# Editing a nanobody against a Marinimicrobia transcriptional regulator

The target is a transcriptional regulator from Candidatus Marinimicrobia, possibly a single domain of it.

Target sequence: MKQPRLHPEILTVLSNYSNRTELEDFLLDLLTPNEIVEIGNRWELIKLLVDGVPQRVIAKQLGISLGKISRGARELKYGHDGFKKALQFILTQSKTNPA

Starting nanobody, numbered sequentially along the chain: QVQLVESGGGLVQPGRSLRLSCAASGYIDNILLQAWYRQAPGKQRELVASITDSGSTLYADSVKGRFTISRDNGKNTVYLQMNSLKPEDTAVYYCNVGLSKYWGQGTQVTVSS

Backbone model:
């Protein structure tokens, strides 16, 4: 079985936004409320995993199952390197933003 | 539980090179992201370079083409090769593992005629 791919038109749309409000509007239309919550939780657990926080602690802190955390850990280590590159980008945002 | 020790800083003339090292000790499960930051007097700490365990790198615009981040095969030491140093590179350089949790004590780099 080939690994699933995102619809190419969705990739085109996502990669062409420069306005955060418009990007968020599109994603809010596209995703269910549960999916929005799950995306946020997944991002937060990934950050904790990269900081070496034990999975049991993450589960308690975020109120999410060990199964979801274990899946996040597998994708972080064996996935497409997308989370790590996104984290590198986020590092530039928080350190260069003047108060 | 994780300790980071920077070394290799010093006083050098403009145009010269330095190589910083950061050795990690203690227990951490899989070091996935490592970085160098710097803080000049009166300025905020800024990212200089980062590297993932797969080798993907990212550099601040001010150092692209002059600085190179790298890791050893053991993955517990990260390096910053700093070429063509300028007075503007003068700062305390900090090693970081992960996102915000593990930091070294810093090593001073001074570029001055």
């Amino acid at each position: 079985m080939k690994q699933p791919r995102l619809h190419p038109e969705i990739l085109t749309v996502l990669s062409n936004y420069s306005n955060r409000t418009e990007l968020e509007d599109f994603l809010l239309d596209l995703l269910t409320p549960n999916e929005i919550v799950e995306i946020g939780n997944r991002w937060e657990l990934i950050k904790l995993l990269v900081d070496g926080v034990p999975q049991r602690v993450i589960a308690k802190q975020l109120g999410i199952s060990l199964g979801k955390i274990s899946r996040g850990a597998r994708e972080l280590k064996y996935g497409h390197d997308g989370f790590k590159k996104a984290l590198q980008f986020i590092l530039t945002q928080s350190k260069t933003n003047p108060a | 539980q994780v300790q980071l020790v920077e070394s290799g800083g010093g006083l050098v003339q403009p145009g010269r090179s330095l190589r910083l090292s950061c050795a990690a000790s203690g227990y951490i499960d899989n070091i996935l992201l490592q970085a160098w930051y710097r803080q000049a007097p009166g300025k905020q700490r800024e990212l200089v370079a980062s590297i993932t365990d797969s080798g993907s790198t990212l550099y601040a615009d001010s150092v692209k083409g002059r600085f190179t981040i790298s890791r050893d095969n053991g993955k517990n030491t990260v390096y910053l090769q700093m070429n063509s140093l300028k007075p503007e590179d003068t700062a305390v350089y900090y090693c970081n593992v992960g996102l915000s949790k593990y930091w070294g004590q810093g090593t001073q780099v001074t570029v001055s005629s």

All structures and binding outcomes here come from a prediction model, and none is measured in an experiment.

## Round 1: L33Y

With L33Y in CDR1, predicted affinity falls sharply. The binder's Leu33 rests against target Gln88 and Leu91, whereas the tyrosine variant has no reliable pose. A large polar ring may not fit there, and the starting design remains the running best.

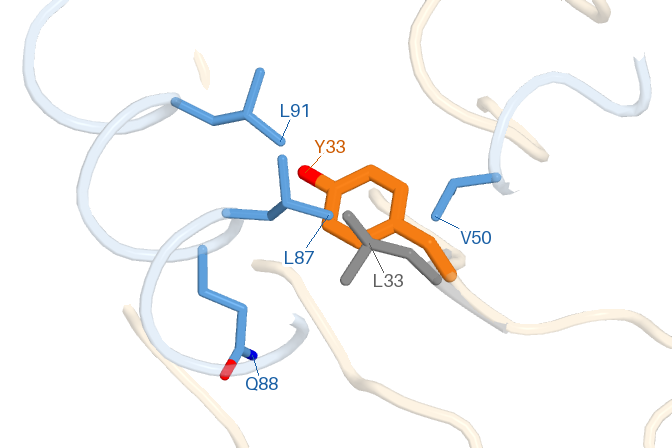
L33Y near target Val50, Leu87, Gln88 and Leu91, with the old side chain gray, the new one orange and target residues blue. Dashes in these pictures mark polar contacts in a single prediction; some don't hold up in repeat predictions, and the text doesn't count them.

## Round 2: L58H

L58H in CDR2 leaves predicted affinity about level and is not kept. Leucine touches target Gln88 and Thr92, and histidine only Thr92. The binder's Ser56 gains a hydrogen bond to Gln88, which may offset the loss.

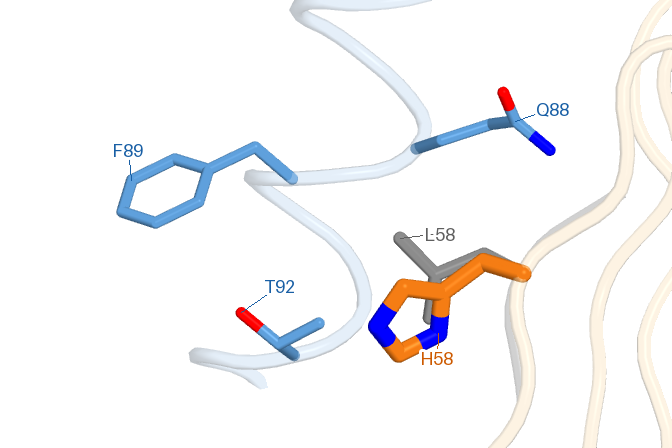
L58H beside target Gln88, Phe89 and Thr92.

## Round 3: L32Y

L32Y in CDR1 is expected to help, and becomes the running best. Tyrosine keeps leucine's contacts with target Val50 and Leu76 and also reaches Lys77 and Lys84, whose long hydrocarbon stems plausibly suit an aromatic ring. The binder's Ser100 and Lys101 also gain hydrogen bonds to target Asp51.

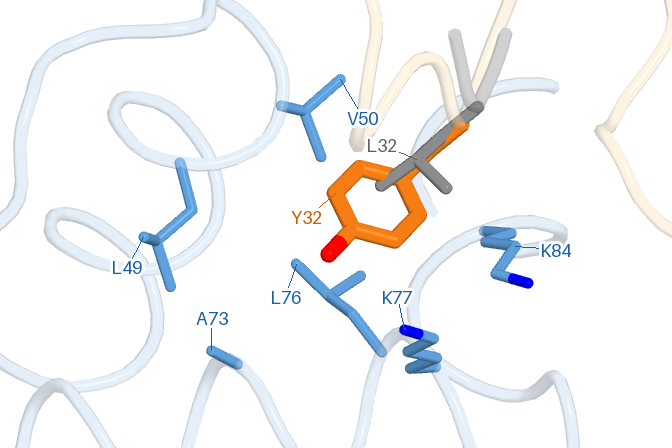
L32Y among target Val50, Leu76, Lys77 and Lys84.

## Round 4: T52D

The modelled interface deteriorates with T52D in CDR2, so the edit is dropped. Threonine lies against target Lys84 and Gln88, while aspartate retains only Lys84 and forms no salt bridge. Despite some new packing elsewhere, the binder's Ser54 and Ser100 lose hydrogen bonds to target Asp81 and Asp51. A charge here may unsettle the loop.

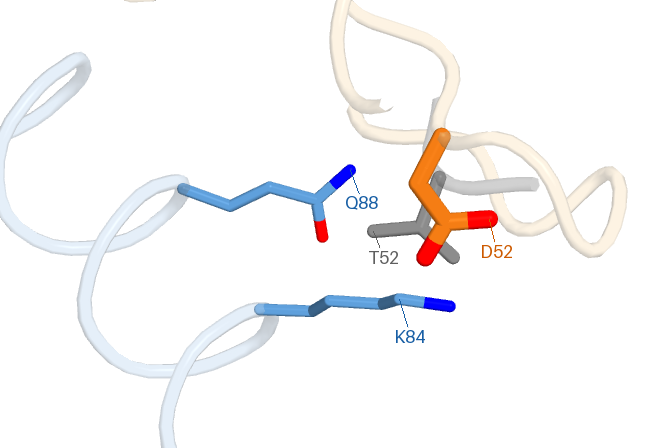
T52D next to target Lys84 and Gln88.

## Round 5: S50Q, S56N, S100N

With S50Q and S56N in CDR2 and S100N in CDR3, predicted affinity is lower, and none is retained. Binder position 50 trades its hydrogen bond to target Gln88 for simple packing, while Asn56 still bonds to that residue. Asn100 gives up serine's bonds to target Asp51 and only grazes Leu91 and Thr96. The lost bonds may matter, but no single edit can be blamed.

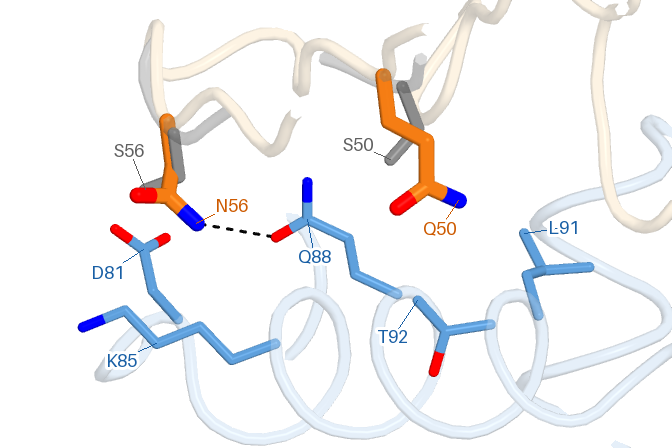
S56N and S50Q near target Lys85, Gln88 and Leu91.

## Round 6: T52V, D53N, L99E

T52V and D53N in CDR2, joined by L99E in CDR3, are expected to hurt badly and are discarded. No dependable pose emerges. Together they remove a hydroxyl beside target Gln88, neutralize the salt-bridge partner of Lys84, and put an acid where leucine meets target Lys47, Val50 and Leu87. Any of these could contribute.

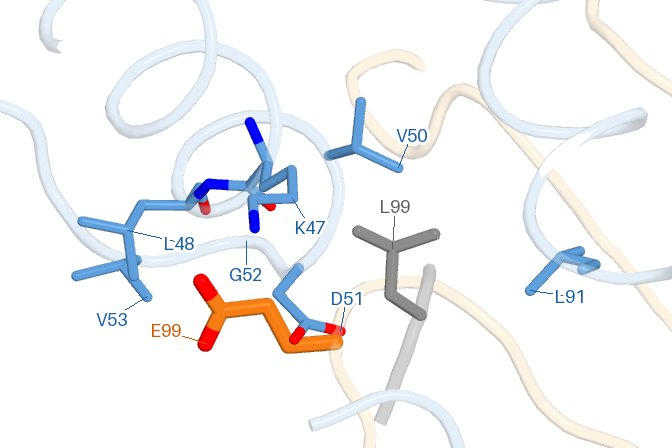
L99E, laid onto the earlier design's pose, near target Lys47, Val50, Asp51 and Leu91.

## Round 7: D53E

Predicted affinity falls with D53E in CDR2, and aspartate stays. Glutamate preserves the salt bridge to target Lys84 but no longer packs against it. The binder's Ser100 also loses a hydrogen bond to target Asp51, although its Leu33 gains contact with Leu87. Side-chain length seems to matter even when charge is conserved.

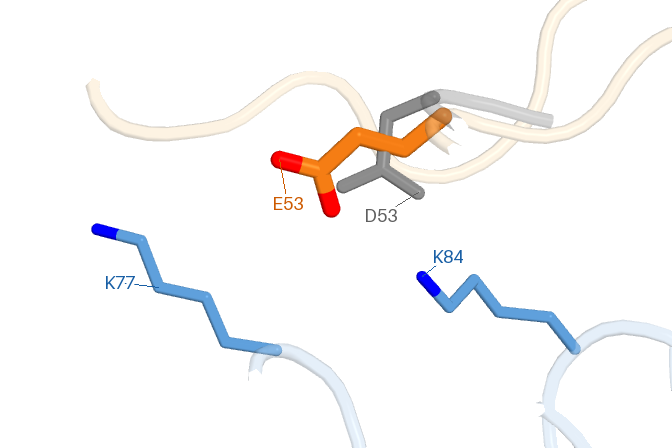
D53E near target Lys77 and Lys84.

## Round 8: T52E

T52E makes predicted affinity much lower and is set aside. Threonine's fit against target Lys84 and Gln88 gives way to a complex the model cannot place with confidence. Taken with T52D, this suggests that an acid is unwelcome here despite the nearby lysine.

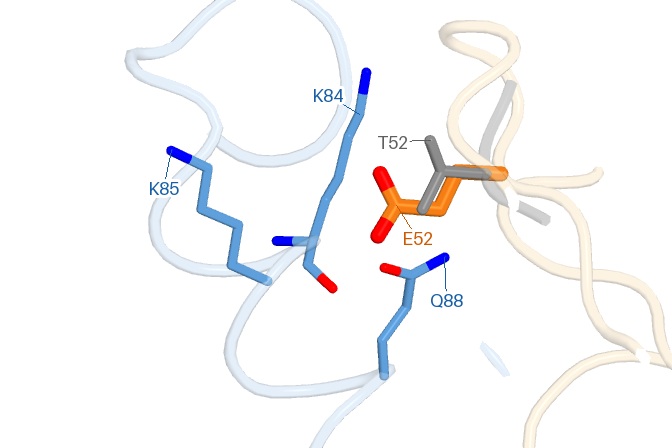
T52E near target Lys84, Lys85 and Gln88.

## Round 9: L58P, L99A, K101Y

Under L58P in CDR2 with L99A and K101Y in CDR3, the modelled interface deteriorates, leaving the running best unchanged. Pro58 keeps target Gln88 but loses Thr92. Ala99 retains the backbone hydrogen bond to target Asp51 but sheds leucine's packing on Lys47, Val50 and Leu87. Tyr101 loses lysine's hold on Asp51. Reduced hydrophobic burial is a plausible cause, though the edits are not separated.

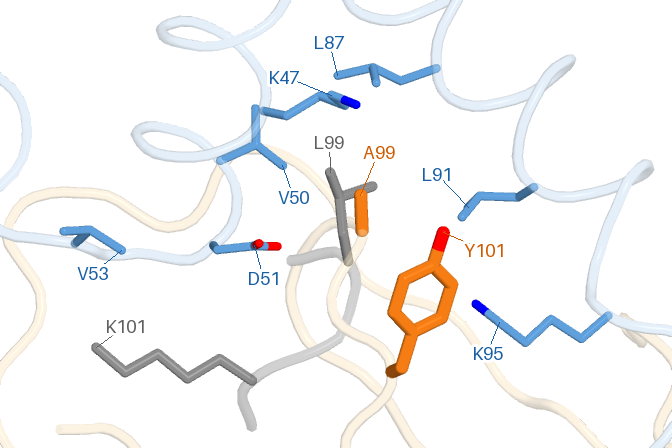
L99A and K101Y near target Lys47, Val50, Asp51 and Leu87.

## Round 10: S50H, T52Q, Y102R

Predicted affinity falls steeply with S50H and T52Q in CDR2 plus Y102R in CDR3, and all are dropped. His50 packs against target Gln88 and Leu91 without serine's hydrogen bond. Gln52 bonds to the backbone of target Lys84 but leaves Gln88, and Arg102 loses tyrosine's faint contact with Asp51 and Gly52. The pose shifts, and the binder's Ser54 releases target Asp81, perhaps because larger side chains crowd CDR2.

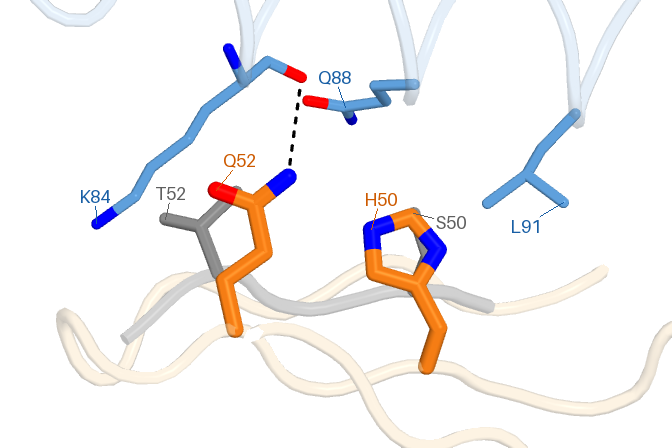
T52Q and S50H beside target Lys84, Gln88 and Leu91.

## Round 11: S56N, L58N, S100E

With S56N and L58N in CDR2 and S100E in CDR3, predicted affinity rises, and all three enter the running best. Asn56 keeps the backbone bond to target Gln88 and adds packing on Lys85, while Asn58 only brushes Gln88 and Thr92. Glu100 exchanges serine's bonds to target Asp51 for contact with Leu91 and a hydrogen bond to the Asn97 backbone. The binder's Ser54 gains a bond to target Lys84, and its Lys101 loses one to Asp51. The broader footprint may explain the gain, which belongs to the set.

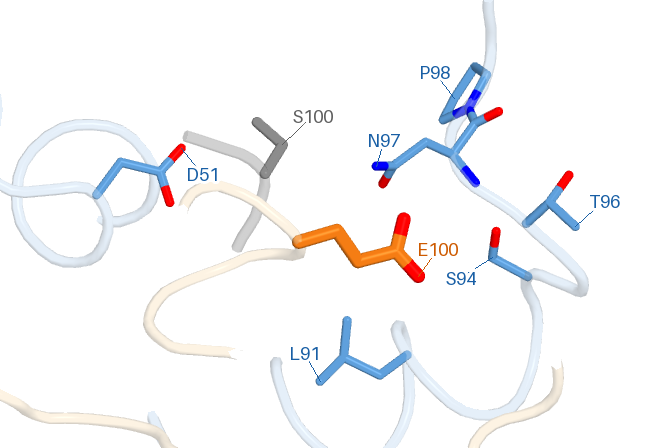
S100E near target Asp51, Leu91 and Asn97.

## Round 12: Q34M

The modelled interface improves with Q34M in CDR1, which is carried forward. Neither glutamine nor methionine touches the target steadily, but the binder's Ile28 gains contact with target Gly52, and its Tyr32 with Lys84. The effect is presumably indirect, perhaps through the way methionine supports the loop.

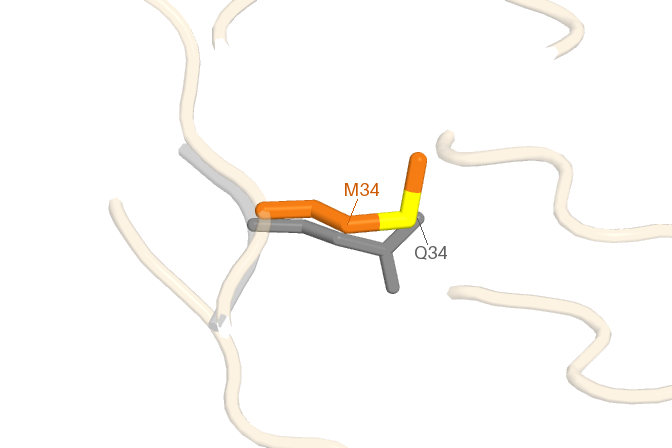
Q34M, with no target residue close enough to be drawn.

## Round 13: G98P

G98P in CDR3 is expected to hurt and is not adopted. Glycine skims target Val50 and Asp51, and proline packs against Val50. However, the binder's Leu99 loses its backbone bond to Asp51, even as Lys101 gains a bond there, and CDR1 loses contact with target Gly52 and Lys77. The turn may need glycine's flexibility or small size.

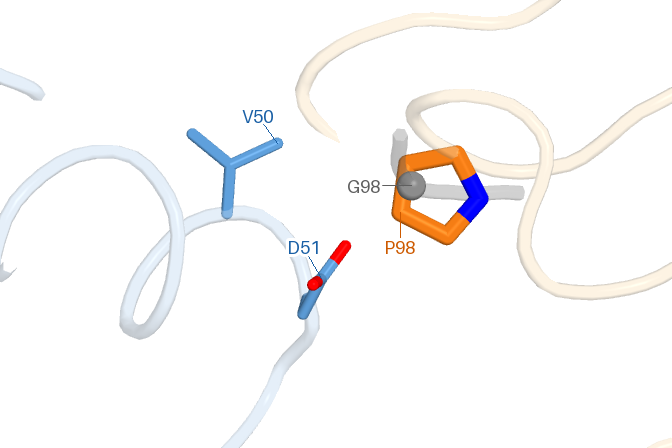
G98P beside target Val50 and Asp51.

## Round 14: I28L, Y32F, G98N

Predicted affinity is far lower with I28L and Y32F in CDR1 and G98N in CDR3, so the running best stands. Leu28 loses isoleucine's contact with target Gly52, while Phe32 keeps all of tyrosine's partners. Asn98 goes beyond glycine's light touch, packing on target Val50 and bonding to its backbone. The binder's Ser54 loses its bond to target Lys84. These modest changes do not explain so large a fall.

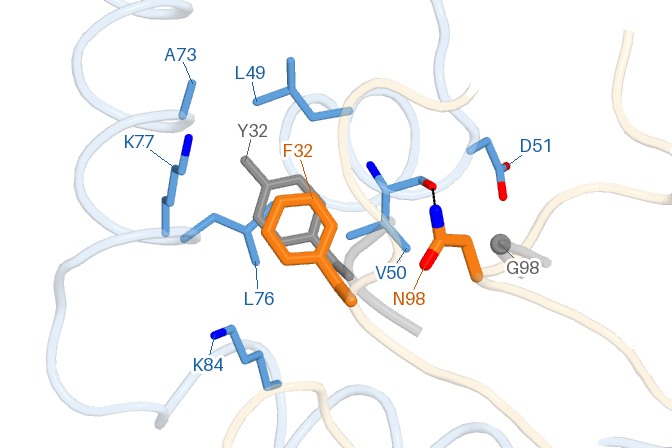
Y32F and G98N near target Val50, Asp51, Leu76 and Lys84.

## Round 15: N56E

With N56E in CDR2, predicted affinity falls, and asparagine remains. Glutamate makes the same contacts with target Lys85 and Gln88, without adding a salt bridge. The binder's Arg45 picks up target Pro98, but its Ile28 loses Gly52 and its Ser54 loses the bond to Lys84. Repulsion from nearby target Asp81 is one possible cause.

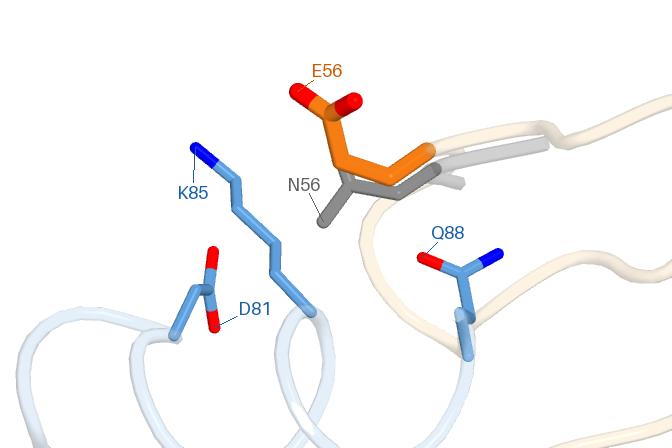
N56E near target Asp81, Lys85 and Gln88.

## Round 16: L33T

The modelled interface deteriorates severely under L33T in CDR1, and the edit is dropped. Leucine sits against target Gln88, whereas threonine yields no trustworthy pose. With both a larger and a smaller polar replacement faring poorly, this site appears to need leucine's shape and hydrophobicity.

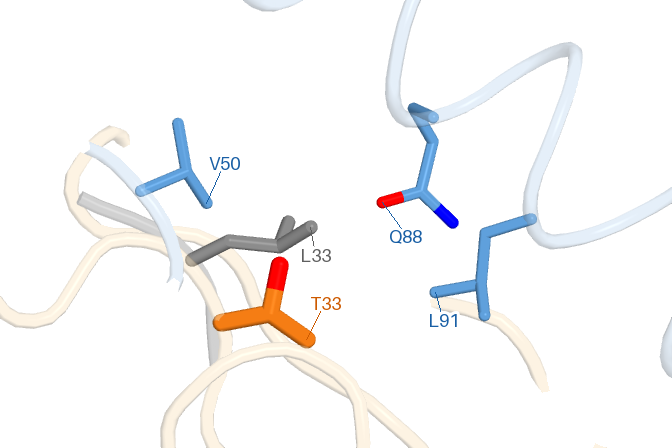
L33T near target Val50, Gln88 and Leu91.

## Round 17: N56S

N56S, restoring the original CDR2 serine, leaves predicted affinity essentially unchanged and is not kept. Serine holds the same contacts with target Lys85 and Gln88 and adds a hydrogen bond to Gln88, while the binder's Ser54 loses its bond to Lys84. Asparagine therefore seems unlikely to be the main source of the gain in round 11.

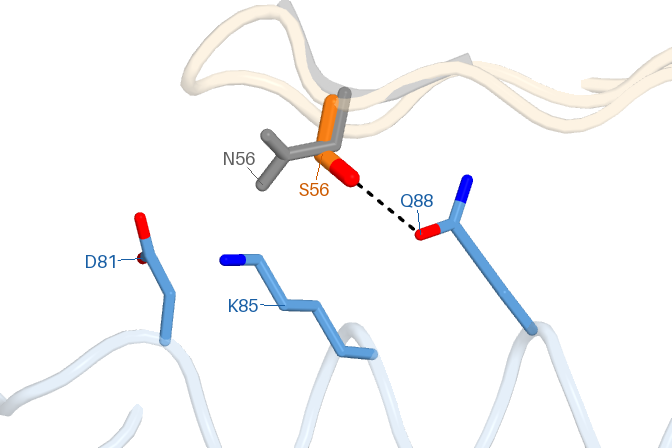
N56S near target Asp81, Lys85 and Gln88.

## Round 18: S54N

Predicted affinity holds roughly steady with S54N in CDR2, and serine stays. Serine hydrogen-bonds to target Asp81 and Lys84. Asparagine keeps only the Asp81 bond but also packs against that residue, apparently an even trade.

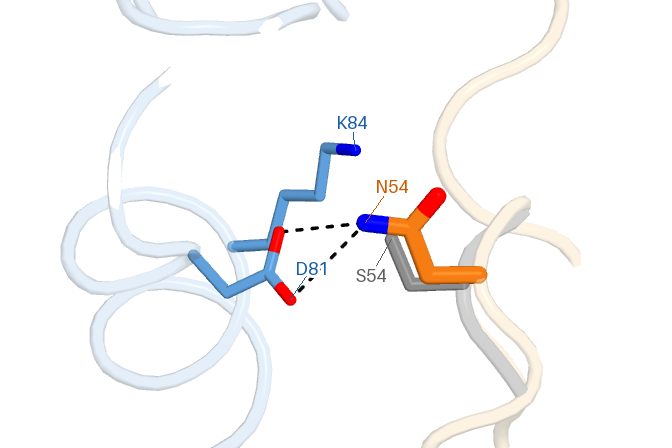
S54N beside target Asp81 and Lys84.

## The overall best design

The best design comes from round 12 and carries L32Y, Q34M, S56N, L58N and S100E. Its predicted affinity is far higher than the starting design's, and its modelled interface is moderately confident.

Final sequence: QVQLVESGGGLVQPGRSLRLSCAASGYIDNIYLMAWYRQAPGKQRELVASITDSGNTNYADSVKGRFTISRDNGKNTVYLQMNSLKPEDTAVYYCNVGLEKYWGQGTQVTVSS

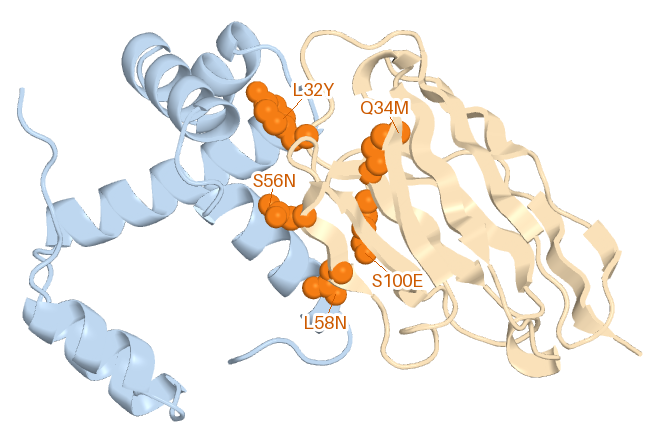
The whole final complex, with the target pale blue, the binder pale orange and side chains that differ from the start as orange spheres.

## What this target wants

The predictions favor hydrophobic cover for the target's helices. Binder Tyr32 spans target Val50, Leu76, Lys77 and Lys84, and leucine at 33 rests on Gln88. Binder Leu99 covers target Lys47, Val50, Leu87 and Leu91, while framework Leu47 meets Leu91 and Thr92. Methionine at binder position 34 is expected to help without direct contact.

Around target Asp81, Lys84 and Gln88, they favor compact polar side chains in CDR2: serine at 50, threonine at 52, aspartate at 53 for the salt bridge, and serine or asparagine at 54 and 56. Binder position 58 appears more tolerant. Glu100, against target Leu91, is supported only as part of a combined change.

The predictions argue against tyrosine or threonine at binder position 33, acids at 52, glutamate at 53 or 56, and replacing Gly98 with proline. A nearby target lysine is not reason enough to add a negative charge, since fit appears to count as much as charge.